# Designing a minibinder against an FHA domain-containing protein

The target is an FHA domain-containing protein.

Target sequence: MPLHGKIVVIKRSGGDGTEFPLTATCLFGRKPDCDIRIQLPQVSKEHCRIDFNENKEVILTNLSSVNPTRVNGAVLQQSERLKHGDVITVIDRSFRFEYPPAPTPKKRASIGGKSDFKVI

Starting binder sequence: SEADRLAILRIFADAFRDYPRFRRLVERVAASGSPELFRRYLPYFLSAARRFVDRELDGPGADEPPDQ

Predicted starting complex, target first:
């Protein structure tokens, strides 16, 4: 199971919120079983989806015929390859794609020993 | 791979930083080195992370009551 990156919720205050790893197709939408659920009446039941293609690229596909999906403010036509730092916006909810996720402070602890954590 | 599993678990640990019981479980799975334990707990961690995302999208500015 490869890790393709992560999605970071961007709070309406502008700070970073919860992170969600991209290990499989990620569905955004109003339906309760979406991976990223957005409970707004303007959001389609299935609004947009992140997939991974044969070249290990991360592809965002618009699924909504009613309201646009935006990437960095521009309306997503059909699909687009995501790059690190791209911001996905659905109505007024924003999410940042990051790849690969950064570890804890990398250069602060340049001790001869290994990392102090196994994952954490 | 093990590197991918550890990177995934790090994301969950960061997501659960305000929830010590969940974070400690992530740490235990990571310390085990067990792919089977990772596979067993992955759906649970994903479900918890989805719930936290749901709450953040409803945010402090949302007036919706908690699920009853």
């Amino acid at each position: 199971m490869p890790l393709h990156g992560k999605i970071v919720v961007i709070k309406r205050s502008g700070g970073d919120g919860t992170e969600f790893p991209l290990t499989a197709t990620c569905l955004f939408g109003r339906k309760p079983d979406c991976d990223i659920r957005i409970q707004l009446p303007q959001v389609s039941k299935e609004h947009c989806r992140i997939d991974f293609n044969e070249n290990k690229e991360v592809i965002l596909t618009n699924l909504s015929s009613v309201n646009p999906t935006r990437v960095n403010g521009a309306v997503l036509q059909q699909s687009e390859r995501l790059k690190h730092g791209d911001v996905i916006t659905v109505i007024d909810r924003s999410f940042r794609f990051e790849y690969p996720p950064a570890p804890t402070p990398k250069k602060r602890a340049s001790i001869g020993g290994k990392s102090d954590f196994k994952v954490i | 791979s093990e590197a991918d599993r550890l990177a995934i678990l790090r994301i969950f640990a960061d997501a659960f930083r305000d929830y010590p019981r969940f974070r400690r479980l992530v740490e235990r799975v990571a310390a085990s080195g067990s792919p089977e334990l990772f596979r067993r707990y992955l759906p649970y961690f994903l479900s918890a992370a989805r719930r936290f995302v749901d709450r953040e999208l409803d945010g402090p500015g949302a007036d919706e009551p908690p699920d009853q």

All structures and binding outcomes here are computed predictions rather than measurements.

## 1. R50I

The starting binder is the first template, the design against which a variant is compared. R50I replaces an arginine on its helix 3 that lies against target F20 and D35 and hydrogen-bonds to the target backbone at P32 and C34. Checked in silico, the mutation looks like a downgrade.

Isoleucine keeps only the F20 contact. Elsewhere, binder D58 gains a hydrogen bond to target Q39, and binder V53 loses target I36. The likely cost is that a short hydrocarbon cannot donate arginine's hydrogen bonds.

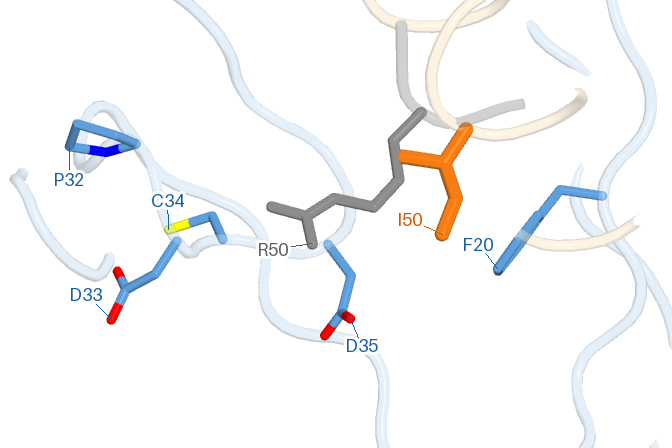
R50I beside target F20 and P32 to D35, with the old side chain gray, the new one orange and target residues blue. Dashes in these pictures mark polar contacts in a single prediction; a bond that most other predictions lack is treated as absent in the text.

## 2. R50W

R50W offers a large aromatic ring in place of the same arginine and its backbone hydrogen bonds. When it is introduced into the template, predicted binding declines.

The variant cannot be placed reliably on the target, so its contacts are unknown. Rigid tryptophan may be a poor substitute for a flexible, positively charged chain.

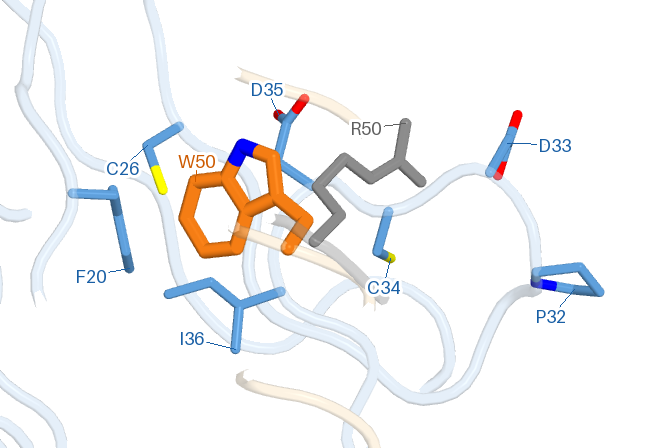
R50W near target F20, C26 and P32 to I36.

## 3. D14Q

Binder D14, on helix 1, holds a negative charge close to another on target E19. The binder carrying D14Q is predicted to outperform the template.

Glutamine rests against E19. Its neutral amide probably relieves the repulsion while remaining polar enough for a charged neighbor. D14Q is carried forward into the template.

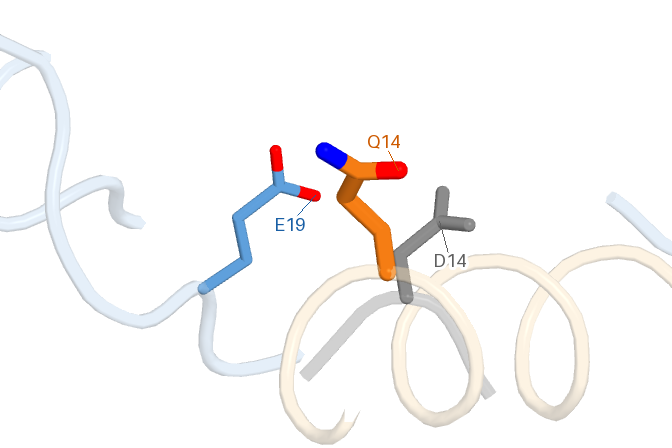
D14Q beside target E19.

## 4. F12I+L46V

F12I+L46V shrinks two hydrophobic binder residues: F12 on helix 1, which touches target P21, and L46 on helix 3, which touches target F20. In silico, the pair looks like a large downgrade.

Both replacements keep their partners, so the contacts alone do not explain the loss. Smaller, beta-branched side chains may pack less snugly and favor a helix less, but neither mutation can be singled out.

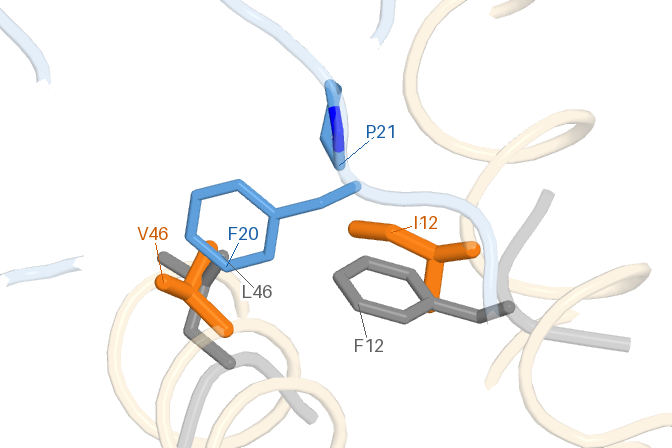
F12I+L46V with target F20 and P21.

## 5. R50E

R50E reverses the charge of binder R50, which in this template lies against target F20 and D35. With the mutation in place, modelled binding declines.

Glutamate touches both residues, and binder D54 gains contact with target R37. However, the new carboxylate sits close to that of D35, and repulsion is the likely penalty.

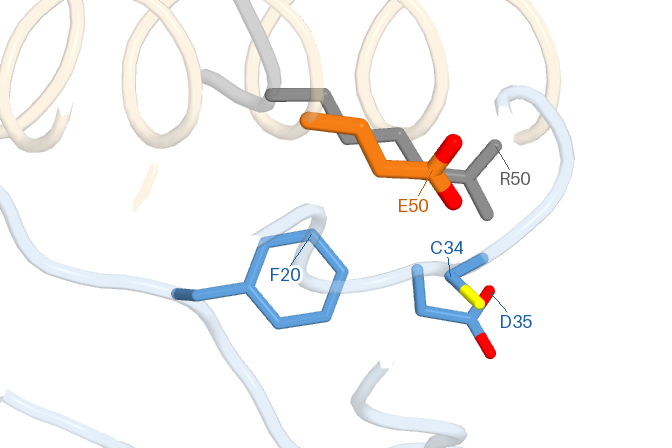
R50E beside target F20, C34 and D35.

## 6. A49L

Binder A49, on helix 3, sets its methyl group against target F20. The variant carrying A49L is predicted to fall far short of the template.

No dependable bound arrangement emerges. A plausible inference is that the helix approaches F20 too closely to leave room for leucine.

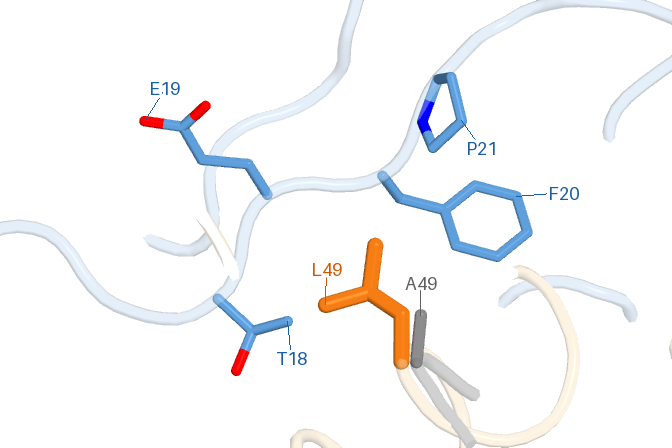
A49L laid onto the template's pose, with target T18, E19, F20 and P21.

## 7. D58N

D58N converts an acid to an amide on binder helix 3, where the aspartate only grazes target Q39. Tested computationally, it looks like an upgrade.

Asparagine lies against Q39 and hydrogen-bonds to the target backbone at R37 and Q39, while binder D54 gains a salt bridge to R37. The benefit probably arises because an amide can donate hydrogen bonds, which a carboxylate cannot. The template now carries D14Q+D58N.

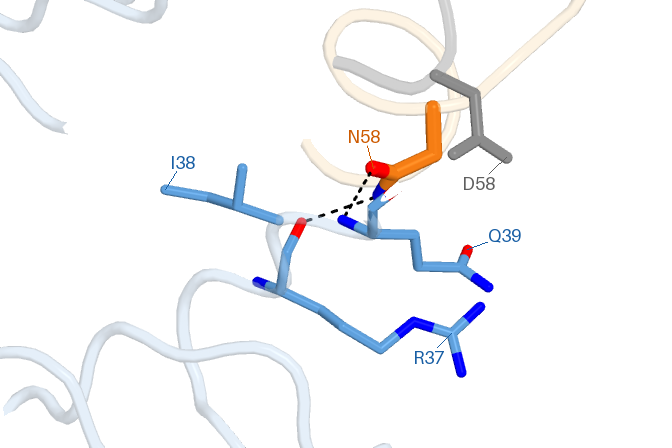
D58N alongside target R37, I38 and Q39.

## 8. V26F+A31M

V26F+A31M enlarges two residues on binder helix 2, neither in steady contact with the target. When both enter the template, predicted binding declines.

The new side chains also find no lasting partner, but target P21 gains contact with binder L46 and loses binder I8. Added bulk may disturb how the helices fit together, though the responsible mutation is unknown.

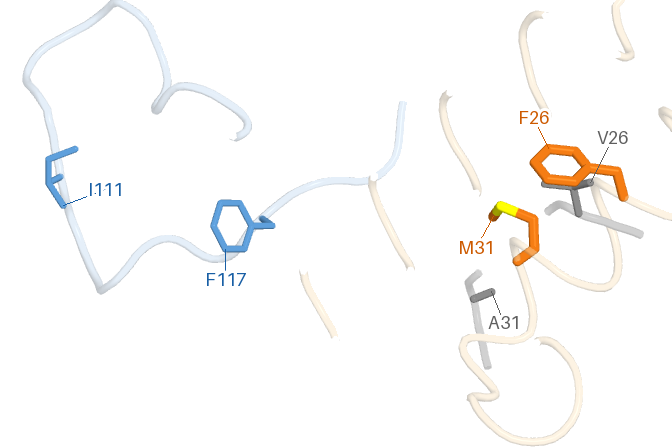
V26F+A31M with target I111 and F117.

## 9. R50H

Binder R50 now touches target F20 and D35 and hydrogen-bonds to the target backbone at D33 and C34. The binder carrying R50H underperforms the template in computed binding.

Histidine retains only F20. Like isoleucine, tryptophan and glutamate, it lacks arginine's combination of reach, positive charge and several hydrogen-bond donors, which this acidic target loop appears to prefer.

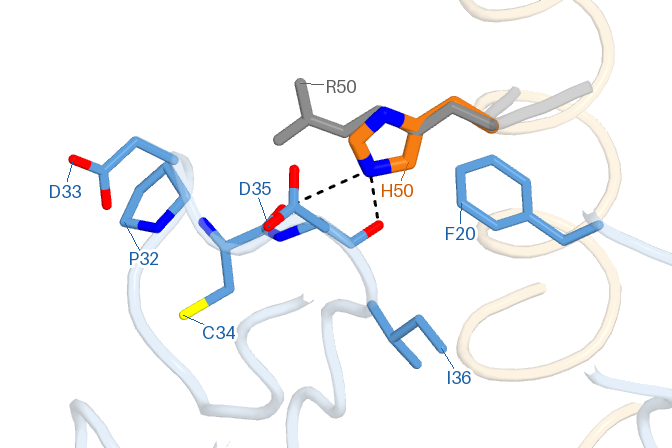
R50H near target F20 and P32 to I36.

## 10. R23I

R23I replaces an arginine on binder helix 2 that has no consistent target partner. Checked in silico, it makes little difference, and the template stays unchanged.

Isoleucine brushes target V119, and binder R50 gains a salt bridge to target D35. Evidently a new contact in a model need not bring a net benefit.

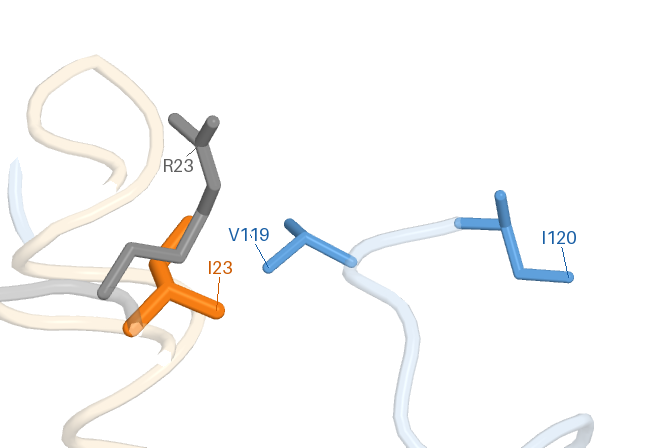
R23I near target V119 and I120.

## 11. L46R+N58L

L46R+N58L alters binder helix 3, where L46 touches target F20 and N58 bonds to the backbone of target R37 and Q39. On introducing the pair, modelled binding declines.

R46 keeps F20 and adds a hydrogen bond to target T23 and a salt bridge to target D35. L58 touches Q39 but loses the backbone bonds, and the salt bridge between binder D54 and target R37 disappears. The losses may outweigh the gains, although neither mutation is tested alone.

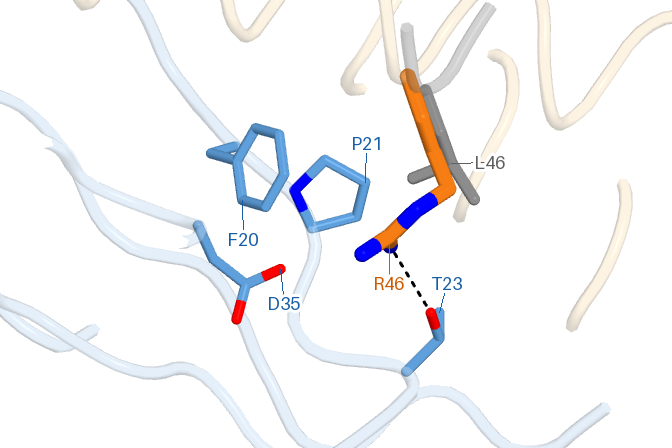
L46R among target F20, P21, T23 and D35.

## 12. R10Y+E27Y

Binder R10 on helix 1 touches target F117, and binder E27 on helix 2 touches target I120. The variant carrying R10Y+E27Y is predicted to bind far less well than the template.

Its placement is too uncertain for contacts to be assigned. Exchanging two charged residues for bulky rings might upset either the binder's fold or its docking.

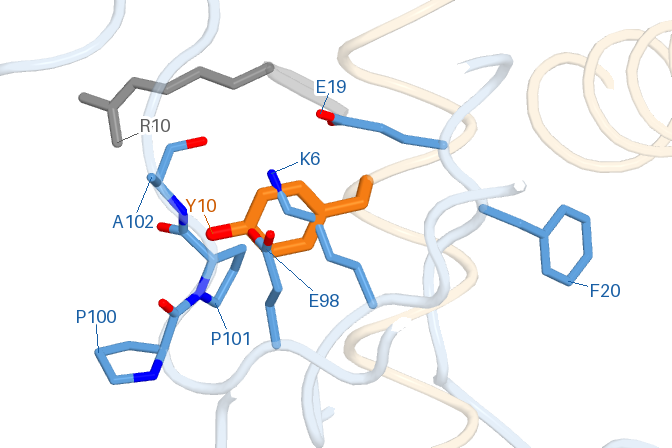
R10Y laid onto the template's pose, near target K6, E19, F20, E98 and P100 to A102.

## 13. R10F

R10F puts an aromatic ring at binder position 10 alone, replacing the arginine that meets target F117. In silico, the result looks about even, and the mutation is not kept.

Phenylalanine makes no steady target contact. Binder R50 trades its backbone bond to target C34 for a salt bridge to D35, and binder E56 loses a hydrogen bond to target T18. This tolerance casts suspicion on E27Y in the previous variant, though phenylalanine is an imperfect stand-in for tyrosine.

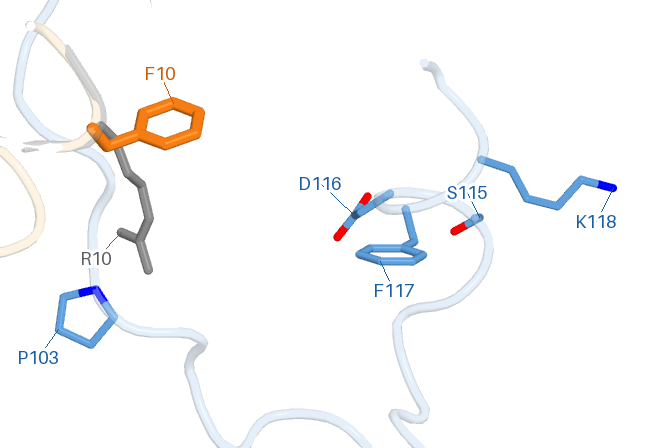
R10F with target P103 and S115 to K118.

## 14. R10E

R10E reverses the charge of the same binder arginine beside target F117. When it is introduced, predicted binding holds steady, and the template retains R10.

Glutamate has no lasting target partner, and binder R50 again exchanges its bond to target C34 for a salt bridge to D35. Neither the charge at position 10 nor its F117 contact seems important.

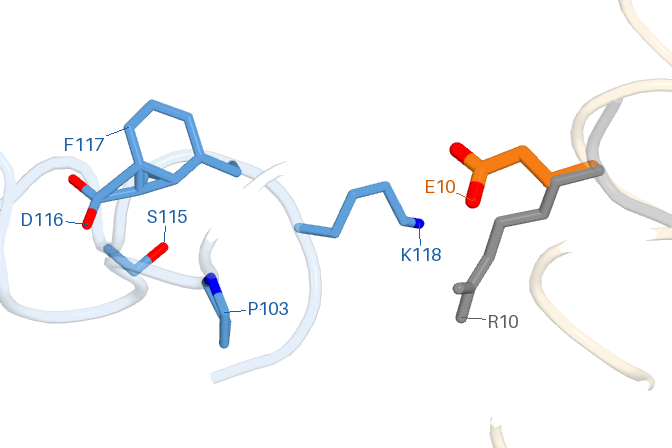
R10E with target P103 and S115 to K118.

## 15. R23M+D54A

Binder R23 has no steady target contact, whereas D54 on helix 3 forms a salt bridge with target R37. The binder carrying R23M+D54A falls far below the template in predicted binding.

The binder shifts on the target. M23 meets target E19 and P21, while A54 scarcely reaches R37. Binder I8 loses target L3, P21 and T23, and binder Y19, F38 and L42 gain target T18, M1 and T23, respectively. Dislodging I8 may be costly, but the shift cannot be assigned to either mutation.

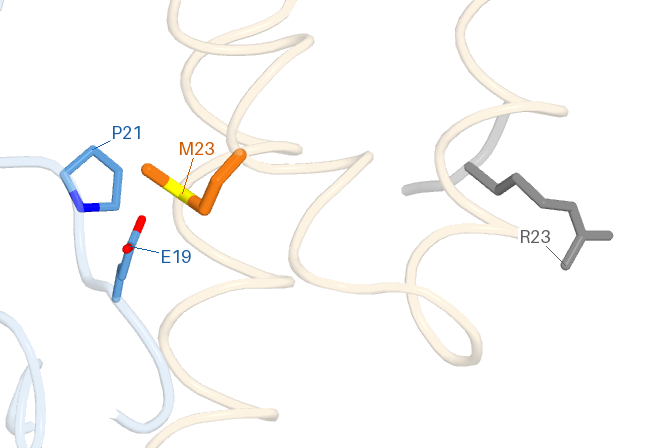
R23M beside target E19 and P21, with the old binder laid onto the new pose.

## 16. A31G

A31G removes a methyl group on binder helix 2 that makes no sustained target contact. Evaluated computationally, it looks neutral and is not carried forward.

Glycine finds no steady partner either, and any added flexibility appears tolerable here.

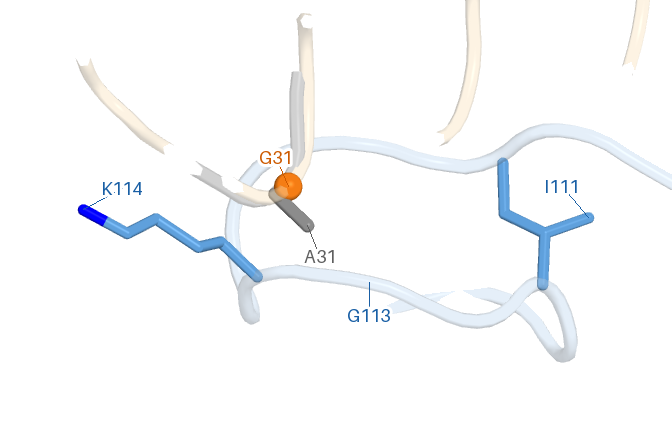
A31G with target I111, G113 and K114.

## 17. F52V+D54I

F52V+D54I changes binder helix 3, where F52 skims target T18 and D54 pairs with the charge of target R37. With both mutations introduced, predicted binding improves, and the variant becomes the template.

V52 settles against T18, and I54 against R37. Binder Q14 also reaches T18, while binder E56 takes over from V53 in touching target V9. Valine may fit better than the larger ring, and isoleucine may suit the hydrocarbon part of arginine, but the credit belongs to the pair.

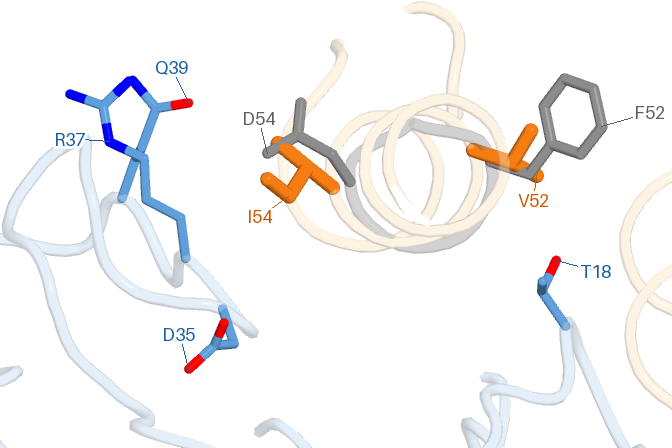
F52V+D54I with target T18, D35, R37 and Q39.

## 18. A13L

Binder A13, on helix 1, touches target I120. The variant carrying A13L roughly matches the template in modelled binding, so alanine stays.

Leucine has no steady target contact. Binder A3 gains target P103 and binder R17 hydrogen-bonds to target T18, while binder D4 loses target P2. These changes may offset one another.

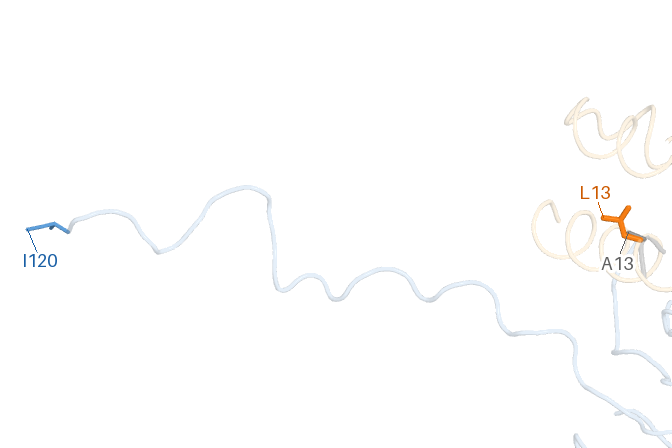
A13L near target I120.

## The final design

The best design carries D14Q+F52V+D54I+D58N and is predicted to bind far better than the starting binder, with a confidently modelled interface.

Final sequence: SEADRLAILRIFAQAFRDYPRFRRLVERVAASGSPELFRRYLPYFLSAARRVVIRELNGPGADEPPDQ

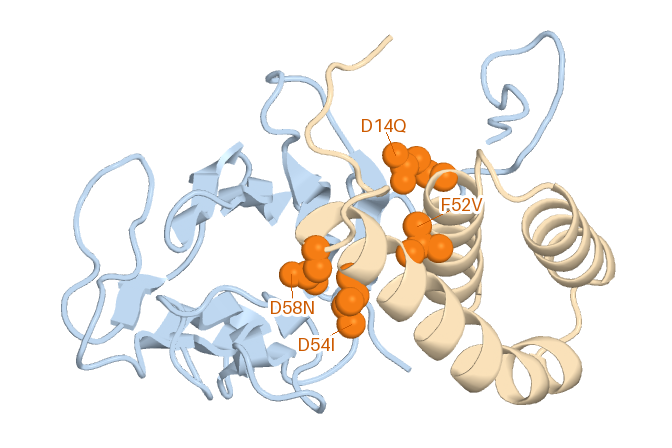
The final complex, with the target pale blue, the binder pale orange and side chains that differ from the start shown as orange spheres.

## What this target wants from a binder

The predictions favor an interface built from binder helices 1 and 3. Hydrophobic I8, I11 and F12 cover the surface around target L3 and P21, while A49 and V53 meet target F20, and L57 meets target V9, R93 and F95. Position 49 appears to need a small side chain. Binder V52 and I54 are favored together, against target T18 and R37.

Polar binder residues engage the target backbone. Arginine is the best residue tried at position 50, facing the target loop from P32 to D35, and binder E56 hydrogen-bonds to target T18. At binder positions 14 and 58, neutral amides are preferred to aspartate, bonding to the target backbone at G17 and E19, and at R37 and Q39, respectively.

The predictions argue against placing acids beside target E19 or D35, enlarging binder A49, or shrinking binder F12 and L46 together. They also disfavor V26F+A31M, R10Y+E27Y, L46R+N58L and R23M+D54A. The single mutations tried at binder positions 10, 13, 23 and 31 are tolerated but offer no expected gain in binding.